Side-chain requirements of a minibinder for an oxidoreductase dimerisation domain

A binder at this site must cover exposed nonpolar side chains while accommodating the charged groups and backbone hydrogen-bonding partners that lie among them. The target is a pyridine nucleotide-disulphide oxidoreductase dimerisation domain-containing protein from Pseudomonadota, and the binder has 70 residues. All structures and binding outcomes described here are computational predictions, not measurements.

Target sequence: MDYANVPTAVFSTPPVGAVGLTEAEAAQRGEIDVYVSSFKPLKHTLTGRAERTMMKLVVDRASQRVLGLHMVGADAPEIVQGFAVALKCGATKRDFDATVGIHPTAAEEFVTLREKRN

Starting binder: GLIDRVTDAEFLAALRLHARRAYAREFRRRGEGYDPFAGFTVAELRRYWRENRDPAFMRALREYRREQAQ

This is the structural model for those sequences.
Amino acid sequence: MDYANVPTAVFSTPPVGAVGLTEAEAAQRGEIDVYVSSFKPLKHTLTGRAERTMMKLVVDRASQRVLGLHMVGADAPEIVQGFAVALKCGATKRDFDATVGIHPTAAEEFVTLREKRN
Amino acid sequence: GLIDRVTDAEFLAALRLHARRAYAREFRRRGEGYDPFAGFTVAELRRYWRENRDPAFMRALREYRREQAQ
Repeated sequence: MDYANVPTAVFSTPPVGAVGLTEAEAAQRGEIDVYVSSFKPLKHTLTGRAERTMMKLVVDRASQRVLGLHMVGADAPEIVQGFAVALKCGATKRDFDATVGIHPTAAEEFVTLREKRN
Repeated sequence: GLIDRVTDAEFLAALRLHARRAYAREFRRRGEGYDPFAGFTVAELRRYWRENRDPAFMRALREYRREQAQ
């Protein structure tokens, strides 16, 4: 069993979810690409709330495998739970980019995320 | 703002204080070594809390600073 890909979550405010390696862990193994987005989910915009969500992908540069996926914000546990299967299956950033997002959802940001932090 | 003026160490200590309060059940289940924010850098976390200035976190930050001043 690959314990590195066990999803975790906290359900308090703000919710937090994670699966795979942290940026620090992944960087010890090789060169990585890091993608980060901070945005206000459309659901919260419609209610007038100012809460934002932050999402992060940690990608192995050579193989393009998504090594880690991290989220803080509303619905993080449910969204991360779904993506955990993708990481278990060895999904790449290319696989994420090729996935059509369901608009409007917060989760689509993980497959539309393009801002590389480096 | 205050979030921008504190050191990384002060910010992270305040965030841990906040997390212990907000996620008390999860800390009991997972132990004191648990870090729900391990996936993010301090810069990313500062940005999050700067943009989502949660009153409970801000109280934890001010409380931590008062205790250090004593």

In the starting model, binder Tyr23 lies against target Val10, Ser12 and Thr13, while binder Phe40, Glu44 and Tyr48 meet the strands around target Met54, Lys56 and Val72. Each round alters the running best and is compared with it. Replacements always refer to the binder.

The first round, Y23F, is predicted to weaken binding. The loop tyrosine hydrogen-bonds to the backbone of target Pro14, whereas phenylalanine loses that bond and the contact with Thr13, keeping only Val10 and Ser12. Backbone bonds to target Ser12 and Ala9 also disappear, so the hydroxyl may help hold this region in place.

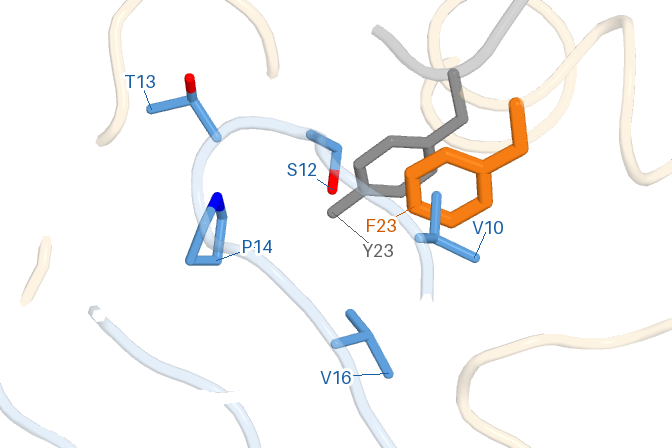
Y23F beside target Val10, Ser12, Thr13 and Pro14, with the old side chain gray, the new one orange and target residues blue. Throughout, dashed lines are the polar contacts of just the one model drawn; the text follows the consensus of the predictions, so the two can differ.

With W49F, predicted affinity rises, and the variant becomes the running best. Both rings pack from the third helix onto target Pro14. Binder His18 and Tyr23 gain hydrogen bonds to the target Thr13 backbone, although bonds to Ser12 and Ala9 are lost. The smaller ring may let its neighbours settle differently.

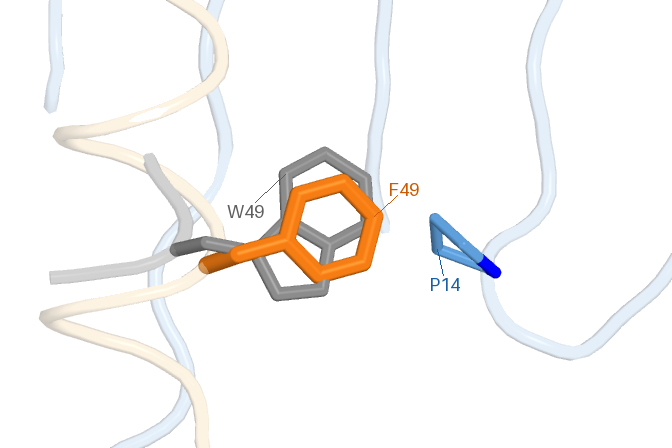
W49F beside target Pro14.

H18A makes the modelled interaction weaker. In the first helix, histidine packs on target Thr13 and bonds to its backbone, while alanine makes no lasting contact. A methyl group is probably too short to reach this target loop.

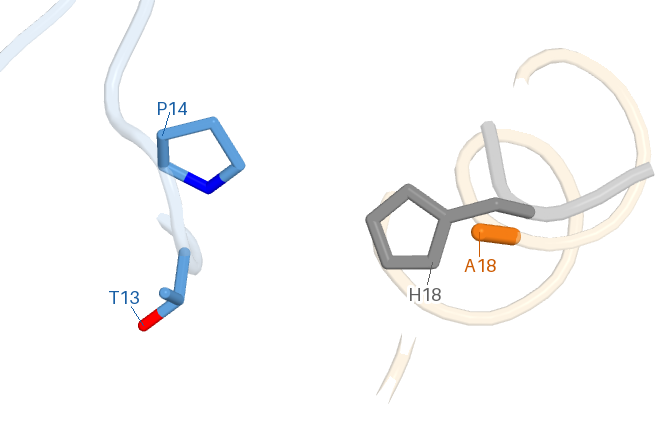
H18A near target Thr13 and Pro14.

The replacement A38Y is predicted to be strongly deleterious. The loop alanine only grazes target Thr22, and tyrosine packs against both Thr22 and Ala18. However, binder His18 and Tyr23 lose their bonds to target Thr13, suggesting that the binder shifts to accommodate the ring.

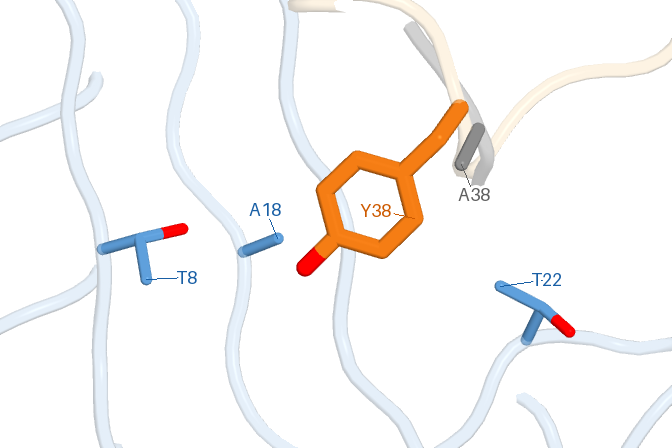
A38Y with target Thr8, Ala18 and Thr22.

The double variant L45A/D54L is predicted to bind more tightly and is carried forward. Neither residue at position 45, in the third helix, makes steady target contact. At loop position 54, an aspartate that skims target Thr13 and Pro14 gives way to a leucine resting on Thr13. A nonpolar group plausibly suits this uncharged surface, but the two contributions cannot be separated.

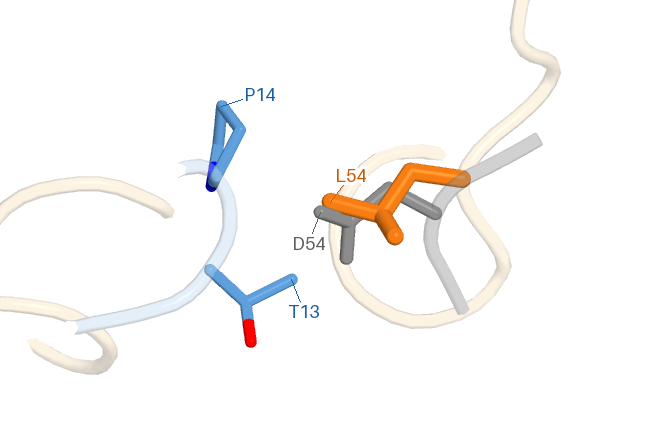
D54L beside target Thr13 and Pro14.

Predicted affinity falls sharply with E44K. The glutamate, in the third helix, forms salt bridges with target Lys56 and Arg117 despite the nearby target Glu23. Lysine would bring a positive charge to that basic pair, which probably explains why the variant cannot be placed reliably on the target.

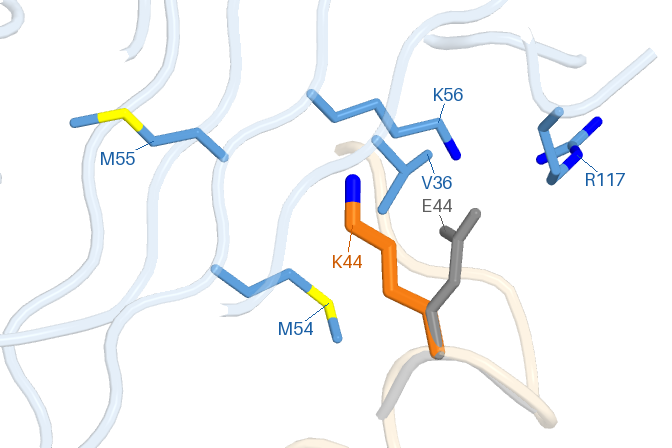
E44K overlaid on the earlier design's pose, with target Met54, Lys56 and Arg117.

P36A is predicted to bind more weakly. Proline only brushes target Val16, and alanine lightly touches Val10 and Val16. These contacts explain little, although proline may help by stiffening the binder's loop.

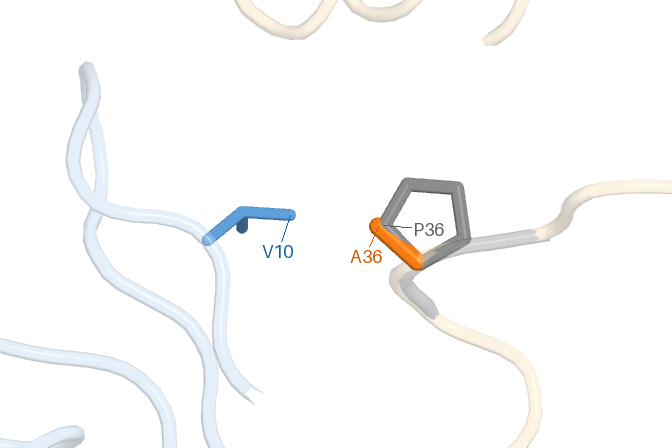
P36A near target Val10.

The modelled interaction gets stronger with H18F, which joins the running best. Histidine's hydrogen bond to target Thr13 is exchanged for phenylalanine packing on Pro14, and binder Tyr23 also leaves Thr13. Aromatic rings pair well with proline. Taken with the alanine result, this suggests that reaching the loop matters more here than bonding to it.

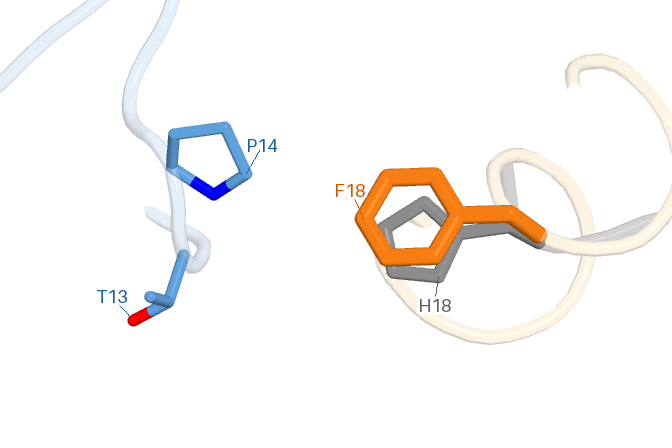
H18F beside target Thr13 and Pro14.

For R47D, predicted affinity falls. Arginine reaches from the third helix to lie on target Met54, which the short aspartate scarcely meets, and binder Glu51 loses its hydrogen bond to target Ser38. Either the lost reach or the reversed charge could be responsible.

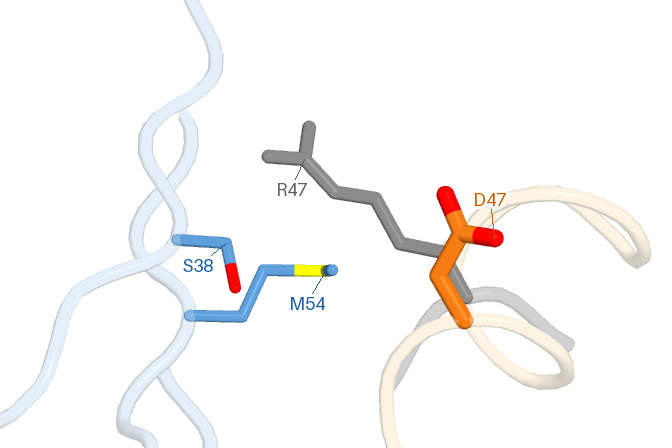
R47D with target Ser38 and Met54.

The pair P36I/E44D is predicted to bind much more weakly. Isoleucine adds packing on target Val10 and Val16, while aspartate keeps the salt bridges to Lys56 and Arg117 but packs on Met54 instead of Lys56. The contacts do not account for so large an effect. Loss of the proline, the shorter acid or both may contribute.

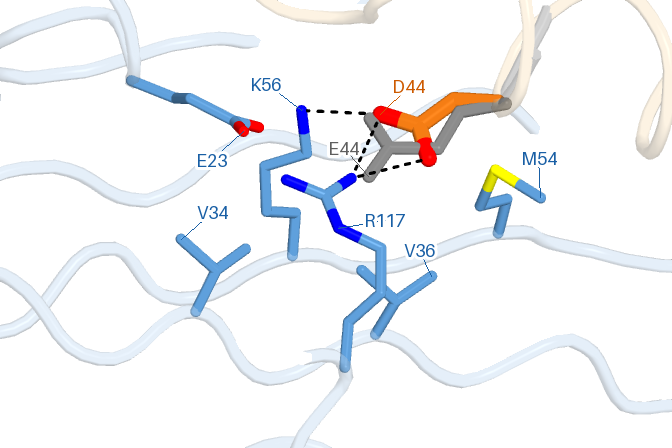
E44D among target Glu23, Met54, Lys56 and Arg117.

Y48M greatly weakens the modelled interaction. From the third helix, tyrosine spans target Pro14, Met54 and Val72, whereas methionine retains only Val72. A flexible, narrow chain seems unable to cover this patch as a flat ring does.

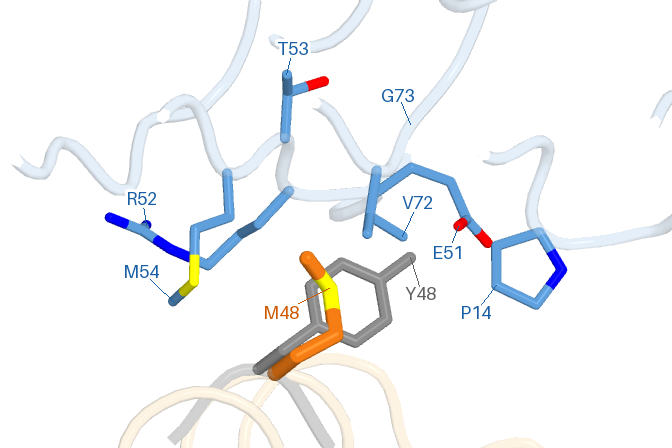
Y48M with target Pro14, Met54 and Val72.

Predicted affinity drops steeply with F40M/Y48W, and no reliable bound arrangement emerges. The original Phe40 reaches from a loop onto target Met54, Lys56, His70, Met71 and Val72, next to the patch covered by binder Tyr48. Methionine may fill its site poorly and tryptophan may be too large, but neither replacement is tested alone.

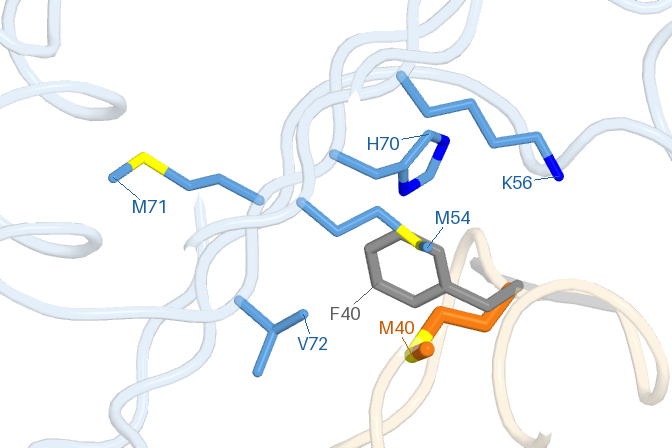
F40M overlaid on the earlier design's pose, with target Met54, Lys56, His70, Met71 and Val72.

Y48F is predicted to be neutral, so the running best keeps its tyrosine. Phenylalanine covers the same target residues, Pro14, Met54 and Val72. The ring therefore appears to be what matters here, and the hydroxyl, unlike that of binder Tyr23, seems dispensable.

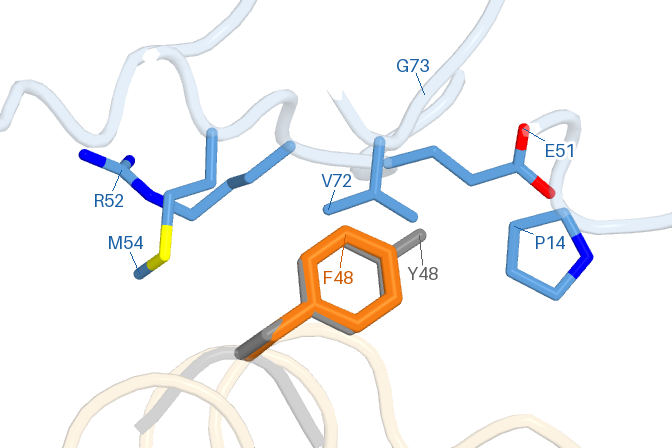
Y48F with target Pro14, Met54 and Val72.

With A22W, the binder is predicted to bind far more weakly. This residue in the first helix keeps its backbone hydrogen bond to target Ser12, and tryptophan adds no packing. The contacts offer no explanation, though crowding is possible.

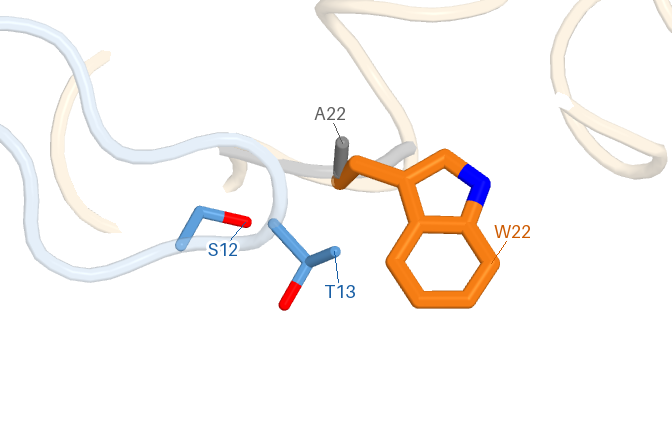
A22W beside target Ser12 and Thr13.

E51D leaves predicted affinity essentially unchanged and is not retained. Aspartate, in the third helix, preserves the packing and salt bridge with target Arg52 but loses the hydrogen bond to target Ser38. That bond thus seems to contribute little.

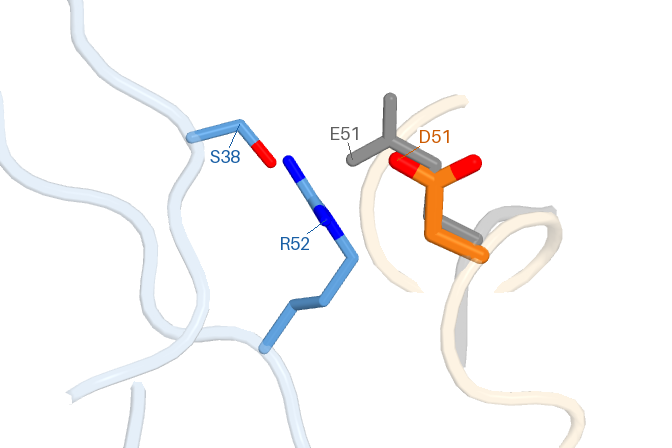
E51D with target Ser38 and Arg52.

A large fall in predicted affinity follows A38P. Where alanine sits lightly against target Thr22, proline leaves the binder without a dependable placement. Proline restricts the backbone and removes its amide hydrogen, so this result and the tyrosine one suggest a loop with little tolerance for bulk or altered geometry.

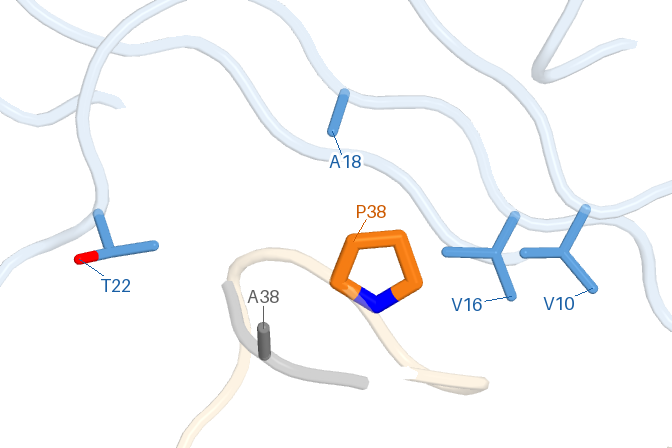
A38P near target Val10, Val16, Ala18 and Thr22.

F40V/T41L is predicted to be severely deleterious, again yielding no trustworthy complex. Valine is probably too small to replace the ring lying on target Met54, Lys56 and His70 to Val72. Leucine replaces a loop threonine at the fringe of target Glu23, Lys56 and Arg117, a charged setting that may not suit it. The effect cannot be assigned to either alone.

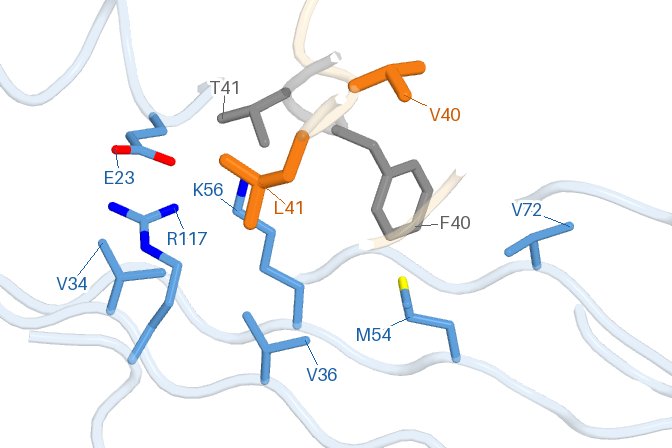
F40V/T41L overlaid on the earlier design's pose, with target Glu23, Met54, Lys56, Val72 and Arg117.

The modelled interaction becomes much weaker with E26P. Glutamate packs on target Val10, while proline makes no steady contact, and binder Ala22 and Tyr23 lose their bonds to target Ser12 and Pro14. Proline may distort the second helix and displace the segment before it.

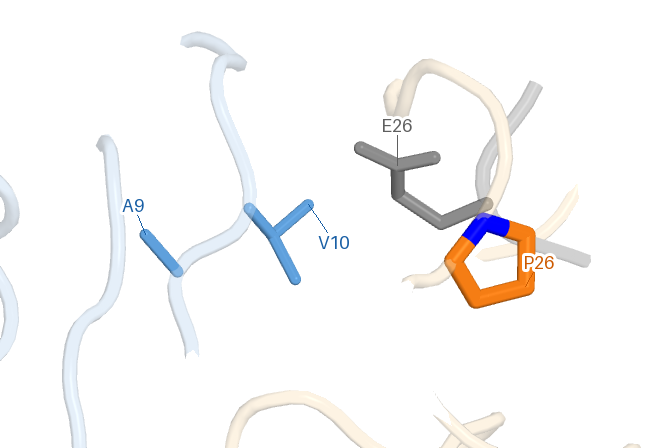
E26P beside target Ala9 and Val10.

The best design overall carries H18F/L45A/W49F/D54L. It is predicted to bind far more tightly than the starting binder, and its interface is modelled with confidence.

Final binder: GLIDRVTDAEFLAALRLFARRAYAREFRRRGEGYDPFAGFTVAEARRYFRENRLPAFMRALREYRREQAQ

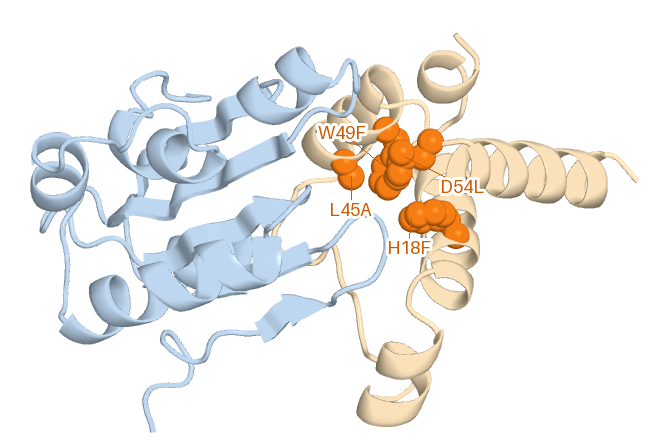
The final complex, with the target pale blue, the binder pale orange and side chains that differ from the start as orange spheres.

The predictions favor a binder that covers two adjoining target surfaces. On the stretch from Val10 to Pro14, they favor phenylalanine at binder position 18, a tyrosine at 23 whose hydroxyl reaches the target backbone, and phenylalanine over tryptophan at 49. Leucine at 54 is favored in combination with alanine at 45. Around target Met54 and Val72, they favor tyrosine or phenylalanine at 48 and arginine over aspartate at 47. Phe40 makes broad contact there and is worth keeping, although it is only ever changed alongside another residue.

At the charged margins, the models favor glutamate at binder position 44 facing target Lys56 and Arg117, and accept either acid at 51 facing target Arg52. They also favor keeping Pro36 and the small alanines at 22 and 38. The changes to avoid, on these predictions, are a positive charge at 44, loss of the ring at 48, large aromatics at 22 or 38, and proline at 26 or 38.